Researcher: A tyrosine sits midway along one helix of our target, peptidyl-tRNA hydrolase from an unclassified Ishigurovirus, with an arginine about a turn before it. The binder is a nanobody, numbered sequentially rather than by an antibody scheme.

The target sequence, possibly a single domain, is: MKKCYVFVHRGVKGSYTGIQALHAAVRLVSQNQDHPDIKAWADEFETVVILDGGNSSNMRTIYSLLTFADNPSATFRETDMDNLVTAIAYVPSEVEYMDIENIKLNGIGNLSSSIVDVIANSKTHRG

The starting nanobody is: QVQLQESGGGLVAAGGSLRLSCAASGNTSGIVAMGWYRQAPGKERELVASIVDDRYPYYADSVKGRFTISRDNAKNTVYLAMASLKPEDTAVYYCAAGEFEYGDRIRSPDKYFDYWGQGTQVTVSS

Folding the sequences together gives this model.
């Protein structure tokens, strides 16, 4: 099962939440067309999970954690919000996905990177 | 324009403990993560531990359970508490710090960090 997790800045409201997430996911695919996990997600599974990314400091932390993750990520900047990074999209590897699900079920995972813990413990963005 | 200064290295008996410190100075407001690498003679430099912000540590498998990384963001200082030391932990330990600017699409392991200290020797005698 493949999912795209999108962290959306807490300041984004209403229908703009989905729009920011869409932009980030499109950039992820556009920038990584040959990546097997990203391609499989985009072509076959297509599930998107929109998570609360917190404030700008927390978004920066999420981005930094993704540099240690298995797969590439993509960001979207909204010019109407002073070039704020409003969304970060990520498709986990199979190992990372299994760790995320194990943390959700049991509170314990085989953590190779902290982003899996962050994903597993993040709340859905309420808009 | 960030300078890193390591301290706390030295000689220690096997099974012993040691605490490394690294203070960052200069224009430090952009640093998001700090970490420790080590290089033993004849070996490649390897990541030992890193920490994003002050909350998200990472550890190499060879040191999990024995080493603890922590960071005091107010003092711009990162620490490595090393316990149950083994002769194979003998190496020069290097402090590293990174800004991780948005827009970096591809990173190699050799390019995770932007700034590096001069290194401090840790020697573990048998």
């Amino acid at each position: 099962m493949k999912k795209c997790y999108v962290f959306v800045h807490r300041g984004v409201k209403g229908s703009y939440t989905g729009i920011q997430a869409l932009h980030a996911a499109v950039r992820l695919v556009s920038q990584n067309q040959d990546h097997p996990d990203i391609k499989a997600w985009a072509d076959e599974f297509e599930t998107v999970v929109i998570l609360d990314g917190g404030n700008s400091s927390n978004m920066r932390t999420i981005y930094s954690l993704l540099t240690f993750a298995d797969n590439p990520s993509a960001t979207f900047r909204e010019t109407d919000m002073d070039n704020l990074v409003t969304a970060i999209a990520y498709v986990p590897s199979e190992v990372e996905y299994m760790d995320i699900e194990n943390i959700k079920l049991n509170g314990i995972g085989n953590l190779s990177s902290s982003i899996v813990d962050v994903i597993a413990n993040s709340k859905t963005h309420r808009g | 324009q960030v300078q890193l200064q390591e301290s706390g290295g030295g000689l220690v008996a096997a099974g012993g403990s040691l605490r490394l410190s690294c203070a960052a100075s200069g224009n430090t407001s952009g640093i998001v993560a700090m970490g420790w690498y080590r290089q033993a003679p004849g070996k490649e430099r390897e990541l030992v531990a890193s920490i994003v912000d002050d909350r998200y540590p990472y550890y190499a498998d060879s040191v999990k359970g024995r080493f603890t990384i922590s960071r005091d963001n107010a003092k711009n200082t990162v620490y490595l508490a090393m316990a149950s030391l083994k002769p194979e932990d003998t190496a020069v330990y290097y402090c590293a710090a990174g800004e991780f600017e948005y827009g970096d699409r591809i990173r190699s392991p050799d390019k995770y960090f932007d700034y590096w200290g001069q290194g401090t020797q840790v020697t573990v005698s048998s």

Modeller: Every structure and outcome here is a model's prediction, with no assay behind it. Each trial is compared with the incumbent, the best design so far. Initially that is the starting nanobody, which the model cannot dock with confidence.

Researcher: What comes of changing the binder's aspartate 53 to arginine in CDR2 and arginine 107 to threonine in CDR3?

Modeller: The pair ranks worse than the start and is dropped. Neither design has a dependable placement, so contacts cannot explain the difference.

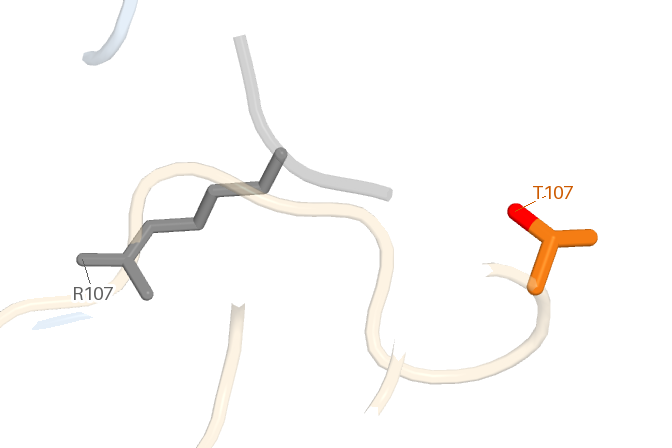
Arginine 107 to threonine, with the old binder laid onto the new pose, the old side chain gray and the new orange; target residues, blue in these close-ups, are too distant to appear. Only one of the repeated predictions is pictured each time, with dashes for its possible hydrogen bonds; the discussion ignores those that don't recur across predictions.

Researcher: And tyrosine 102 to phenylalanine, in CDR3?

Modeller: It is a far better predicted binder and becomes the incumbent. A confident pose emerges, with Phe102 nestled against the target's Met59, Arg60, Tyr63 and Val85 and its backbone hydrogen-bonded to Arg77. The swap removes only a hydroxyl, so I infer that this largely nonpolar patch prefers a plain ring, which has no polar group to strip of water.

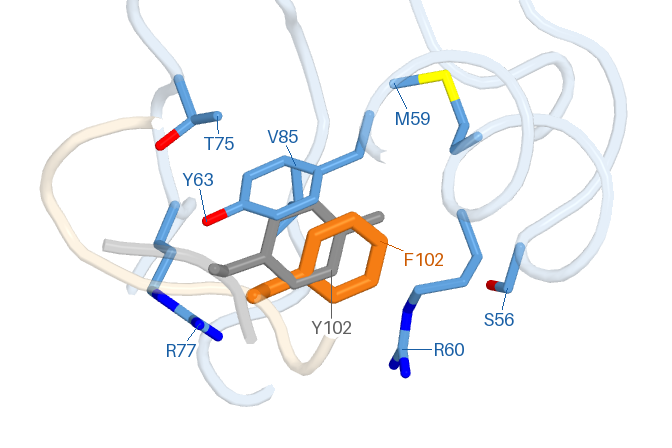
Tyrosine 102 to phenylalanine, among target Met59, Arg60, Tyr63, Arg77 and Val85.

Researcher: What about glutamate 99 to threonine with isoleucine 106 to tryptophan, both in CDR3?

Modeller: That scores above the incumbent, and both swaps carry forward. Position 99 keeps its backbone hydrogen bond to the target's Arg60. Ile106 lies against target Tyr63, Leu66, Thr67, Ser73 and Thr75, whereas Trp106 rests on Pro72 and Ser73 and hydrogen-bonds to the Leu66 backbone. The binder's Asp104 also gains a backbone bond to target Gln31. Tryptophan offers a broad face and a ring NH that isoleucine lacks, which may help, but neither swap can be credited separately.

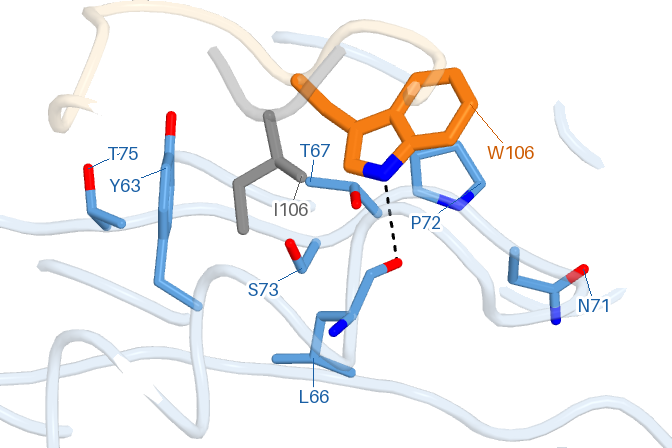
Isoleucine 106 to tryptophan, beside target Tyr63, Leu66, Thr67, Pro72, Ser73 and Thr75.

Researcher: How do glycine 103 to asparagine and arginine 105 to proline fare in that loop?

Modeller: The variant is far less likely to bind, by the model, and its pose becomes uncertain. In the incumbent, Gly103 makes a backbone hydrogen bond to the target's Tyr63, and Arg105 leans on its Gln31. Replacing flexible glycine and introducing rigid proline could each distort the loop.

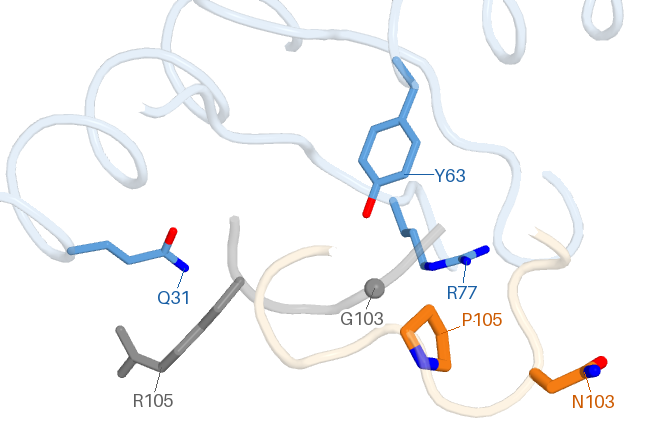
Glycine 103 to asparagine and arginine 105 to proline, laid onto the incumbent's pose near target Gln31, Tyr63 and Arg77.

Researcher: Suppose we change tyrosine 56 to leucine in CDR2, and arginine 105 to serine?

Modeller: The result ranks far worse, with no reliable docking. The incumbent's Tyr56 spans the target's Thr61, Leu65, Ser114 and Val118, bridging two helices. Leucine is hydrophobic but shorter and not flat, while serine may fall short of target Gln31. Either could contribute.

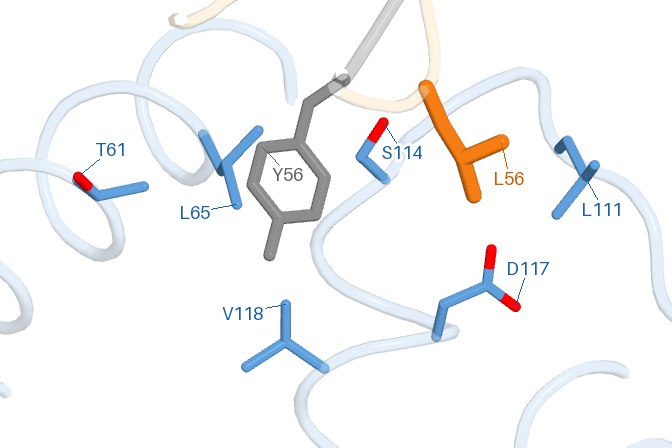
Tyrosine 56 to leucine, near target Thr61, Leu65, Ser114 and Val118.

Researcher: What happens with phenylalanine 100 to valine and arginine 105 to histidine, in CDR3?

Modeller: They score far below the incumbent. Phe100 covers the target's Ser64, Thr67 and Phe68, while the smaller Val100 meets Arg60 and Tyr63 instead. His105 still reaches target Gln31. The binder's Tyr112 gains a hydrogen bond to Ser64, but its Glu101 loses a salt bridge to Arg60, Tyr58 leaves Phe68, and Phe102 leaves Met59. The interface appears to shift, though neither swap is isolated.

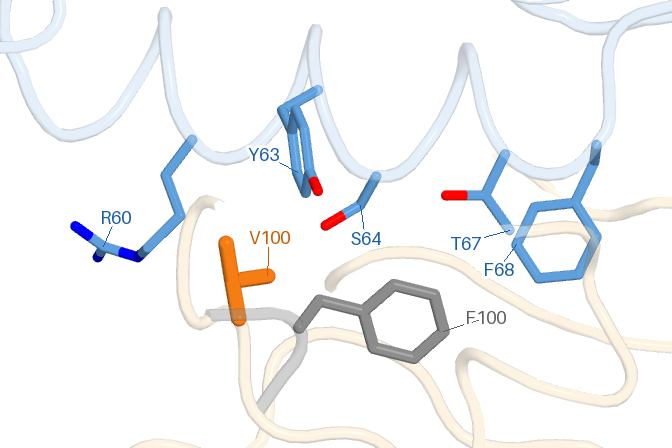
Phenylalanine 100 to valine, beside target Arg60, Tyr63, Ser64, Thr67 and Phe68.

Researcher: And glycine 103 to leucine alone?

Modeller: A far poorer predicted binder. The model can no longer place it confidently, so the backbone bond to target Tyr63 is no longer supported. A bulky branched side chain may crowd this spot or disfavor a backbone shape that glycine adopts easily.

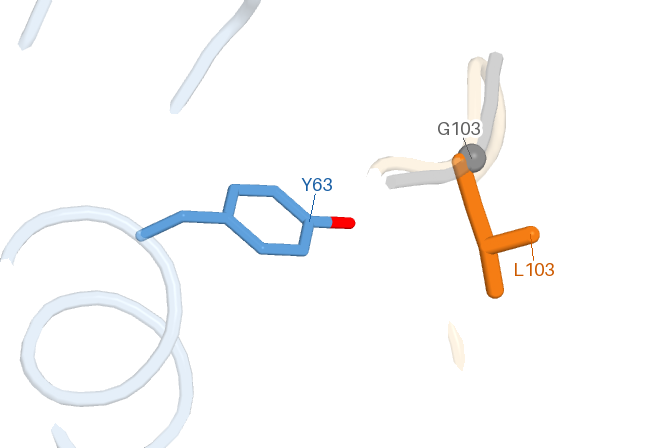
Glycine 103 to leucine, next to target Tyr63.

Researcher: What of valine 32 to isoleucine in CDR1, alongside arginine 105 to proline?

Modeller: This trial ranks far worse. Val32 only grazes the target's Arg60 and Ser64, and the longer Ile32 settles against Arg60. Pro105, however, hardly reaches target Gln31, and the binder's Asp104 loses its backbone hydrogen bonds to Arg27 and Gln31. Proline may bend that stretch away, although isoleucine could share responsibility.

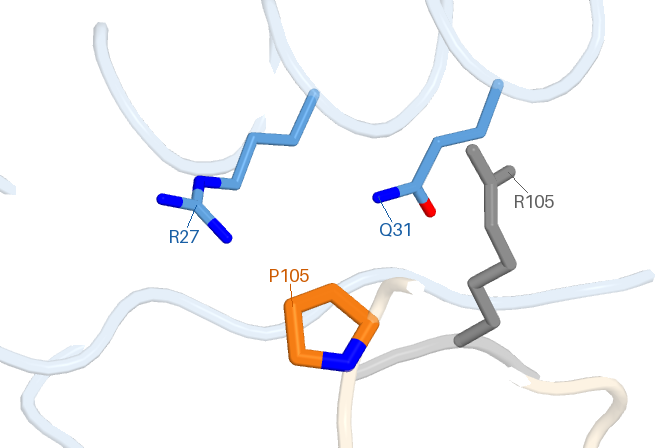
Arginine 105 to proline, near target Arg27 and Gln31.

Researcher: How about phenylalanine 100 to asparagine with arginine 105 to leucine?

Modeller: By the model, that design is much less likely to bind. Asn100 gives up the target's Ser64, Thr67 and Phe68 for Arg60, while Leu105 stays against Gln31. The binder also loses the Glu101 salt bridge, Tyr58's contact with Phe68 and Asp104's bond to Arg27. A small polar amide seems a poor substitute for the ring, but leucine may matter too.

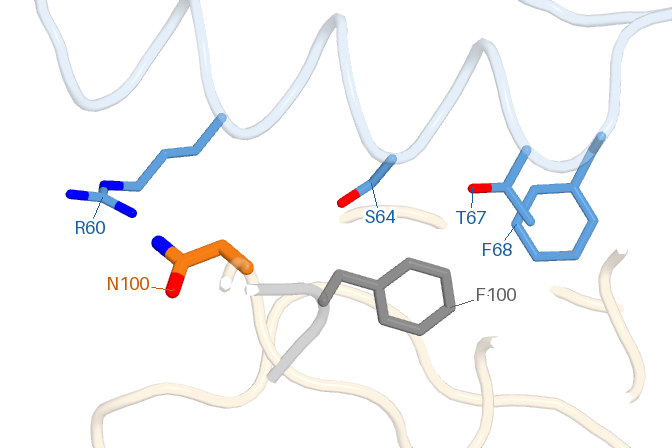
Phenylalanine 100 to asparagine, with target Arg60, Ser64, Thr67 and Phe68.

Researcher: And phenylalanine 102 to arginine?

Modeller: It scores far below the incumbent and has no trustworthy pose. The ring's seat among target Met59, Arg60, Tyr63 and Val85 is flanked by positive charge from Arg60 and Arg77. Another arginine probably brings repulsion while sacrificing the aromatic fit.

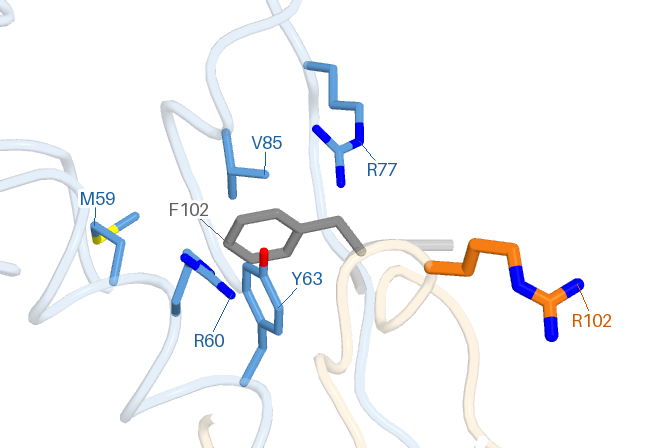
Phenylalanine 102 to arginine, among target Met59, Arg60, Tyr63, Arg77 and Val85.

Researcher: What do glutamate 101 to glycine and tyrosine 112 to serine do in CDR3?

Modeller: They rank about level with the incumbent, which stays. Gly101 forfeits the salt bridge and merely brushes the target's Arg60 and Tyr63. Tyr112 hydrogen-bonds to Tyr63 and lies against it and Thr67, whereas Ser112 just skims Thr67. The binder's Tyr56 also leaves Val118, while Phe100 gains a backbone bond to Arg60. The contacts do not readily explain so little change, but the salt bridge looks dispensable in this combination.

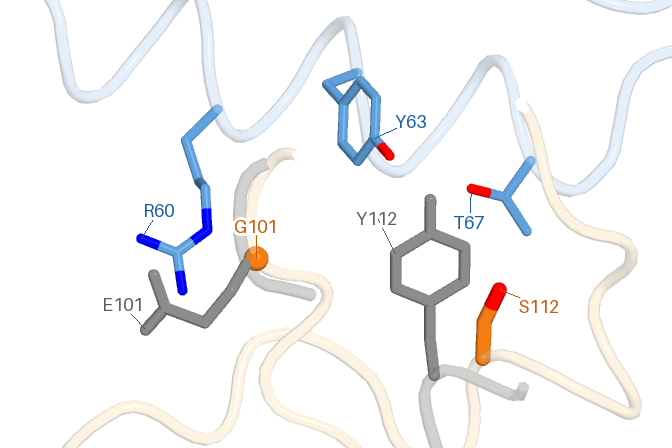
Glutamate 101 to glycine and tyrosine 112 to serine, near target Arg60, Tyr63 and Thr67.

Researcher: And tyrosine 58 to phenylalanine, in CDR2?

Modeller: It scores about the same and is not adopted. Either ring rests against the target's Phe68, suggesting that the hydroxyl adds little.

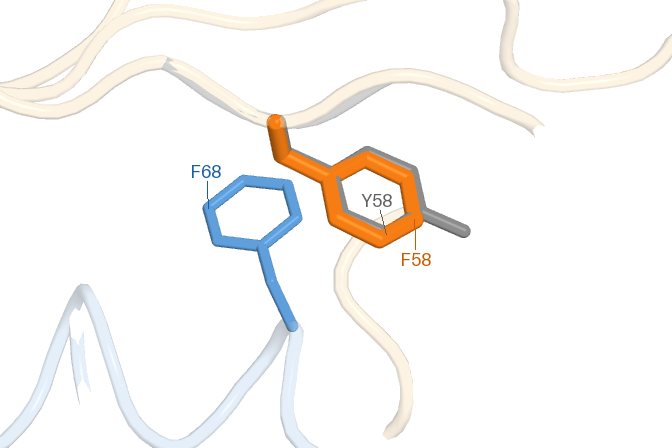
Tyrosine 58 to phenylalanine, against target Phe68.

Researcher: What about tyrosine 56 to serine by itself?

Modeller: That ranks far worse, and confidence in the pose is gone. Serine keeps a hydroxyl but is too short to span target Thr61, Leu65, Ser114 and Val118. With this swap isolated, I infer that the large ring helps anchor CDR2.

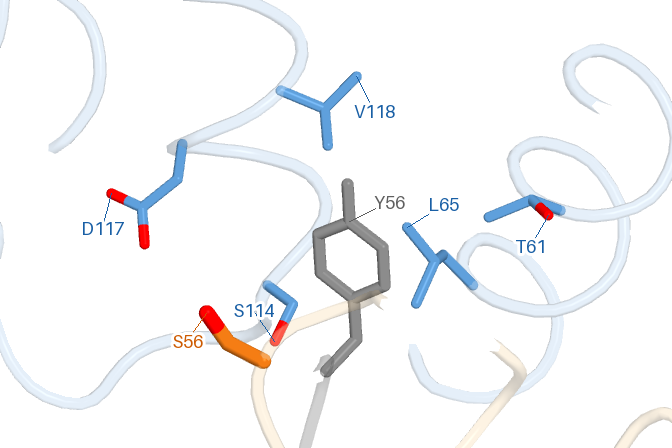
Tyrosine 56 to serine, laid onto the incumbent's pose near target Thr61, Leu65, Ser114 and Val118.

Researcher: And phenylalanine 100 to asparagine by itself?

Modeller: It is a much poorer predicted binder. Asn100 again abandons the target's Ser64, Thr67 and Phe68 for Arg60. The binder's Trp106 picks up Thr67 and its Tyr112 bonds to Ser64, but Tyr112 loses its hold on Tyr63 and the Glu101 salt bridge breaks. This swap suffices for a large drop, probably because the ring both covers the helix and positions its neighbours.

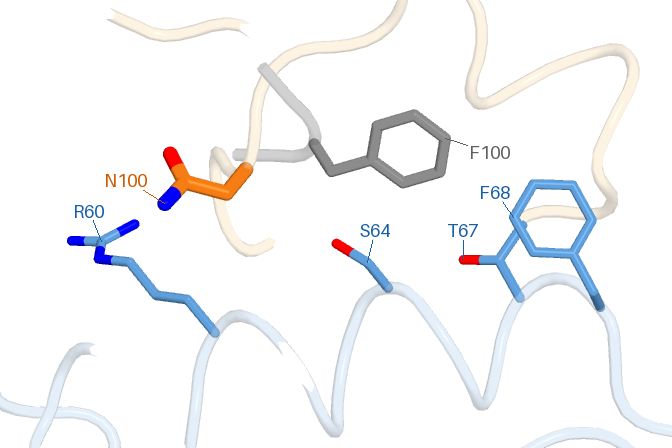
Phenylalanine 100 to asparagine as a single swap, beside target Arg60, Ser64, Thr67 and Phe68.

Researcher: How does CDR2 take tyrosine 56 to glutamine with proline 57 to leucine?

Modeller: The model finds it far less likely to bind and cannot settle on a placement. The incumbent has both Tyr56's bridge between helices and a backbone hydrogen bond from Pro57 to target Ser114. Glutamine lacks the ring and leucine lacks proline's rigidity, so both could unsettle the loop.

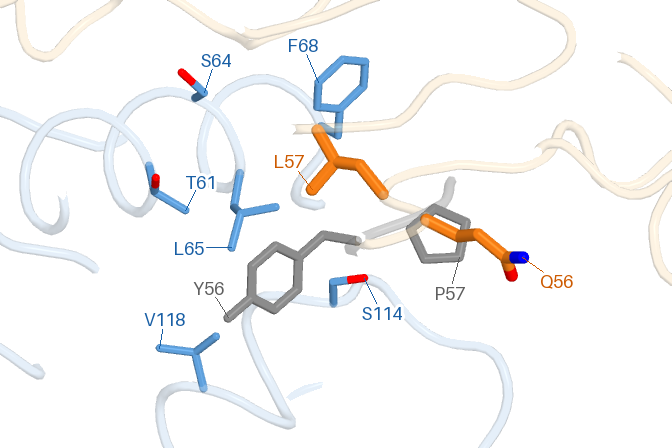
Tyrosine 56 to glutamine and proline 57 to leucine, laid onto the incumbent's pose near target Thr61, Leu65, Ser114 and Val118.

Researcher: What if phenylalanine 100 to asparagine comes with phenylalanine 102 to tyrosine?

Modeller: The combination scores far below the incumbent. Asn100 again trades its patch for the target's Arg60. Tyr102 hydrogen-bonds to the Arg60 backbone and touches Arg60, Tyr63, Arg77 and Val85, but loses Met59 and the backbone bond to Arg77. The binder's Trp106 gains Thr67, while Tyr58's contact, Glu101's salt bridge and Tyr112's hydrogen bond disappear. Tyrosine can therefore occupy this spot, and since Asn100 alone causes a large drop, its own cost here is unclear.

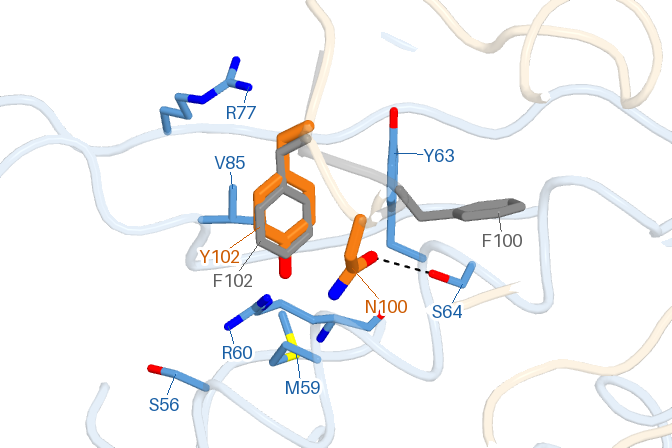
Phenylalanine 100 to asparagine and phenylalanine 102 to tyrosine, among target Met59, Arg60, Tyr63, Ser64, Arg77 and Val85.

Researcher: And tyrosine 58 to threonine with glycine 103 to aspartate?

Modeller: That ranks worse. Thr58 still touches the target's Phe68, and Asp103 keeps the backbone bond to Tyr63. The binder's Val52 gains Thr61, while Arg105 slips off Gln31. Position 103 can evidently hold a side chain without losing the pose. The decline might reflect strain there, the smaller surface at 58, or both.

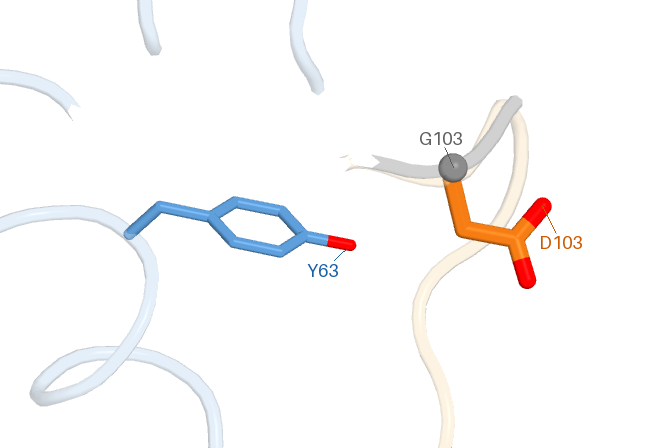
Glycine 103 to aspartate, next to target Tyr63.

Researcher: What does arginine 107 to threonine do alone?

Modeller: It scores roughly level, so the incumbent stands. Both residues make only glancing contact with target Thr67, which probably leaves little to gain or lose.

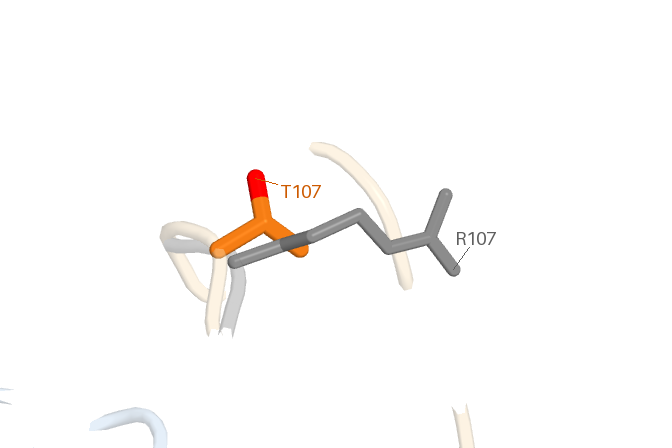
Arginine 107 to threonine, with no target residue close enough to draw.

Researcher: Which design is best overall, and what does this target want?

Modeller: The best carries tyrosine 102 to phenylalanine, glutamate 99 to threonine and isoleucine 106 to tryptophan. It ranks far better than the start, with a moderately confident predicted interface.

Its sequence is: QVQLQESGGGLVAAGGSLRLSCAASGNTSGIVAMGWYRQAPGKERELVASIVDDRYPYYADSVKGRFTISRDNAKNTVYLAMASLKPEDTAVYYCAAGTFEFGDRWRSPDKYFDYWGQGTQVTVSS

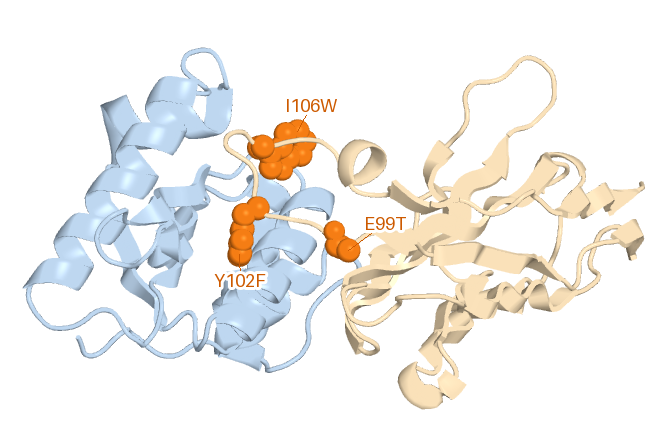
The final complex, with the target pale blue, the binder pale orange and side chains that differ from the start as orange spheres.

The predictions favor aromatic rings along the target helix bearing Arg60, Tyr63 and Phe68. The binder's Phe102 sits among Met59, Arg60, Tyr63 and Val85, its Phe100 covers Ser64, Thr67 and Phe68, and its Tyr56 bridges Thr61 and Leu65 to Ser114 and Val118. They also favor Trp106 by the target's Pro72, paired with Thr99, and glycine at 103, where the contact uses the backbone.

Binder positions 58 and 107 accept phenylalanine and threonine respectively, and 101 and 112 tolerate being trimmed together. Arg105 is worth keeping provisionally, since every variant replacing it falls far behind, though always with another swap. The predictions argue against small polar residues at 56 or 100, leucine at 103, and a hydroxyl or positive charge at 102.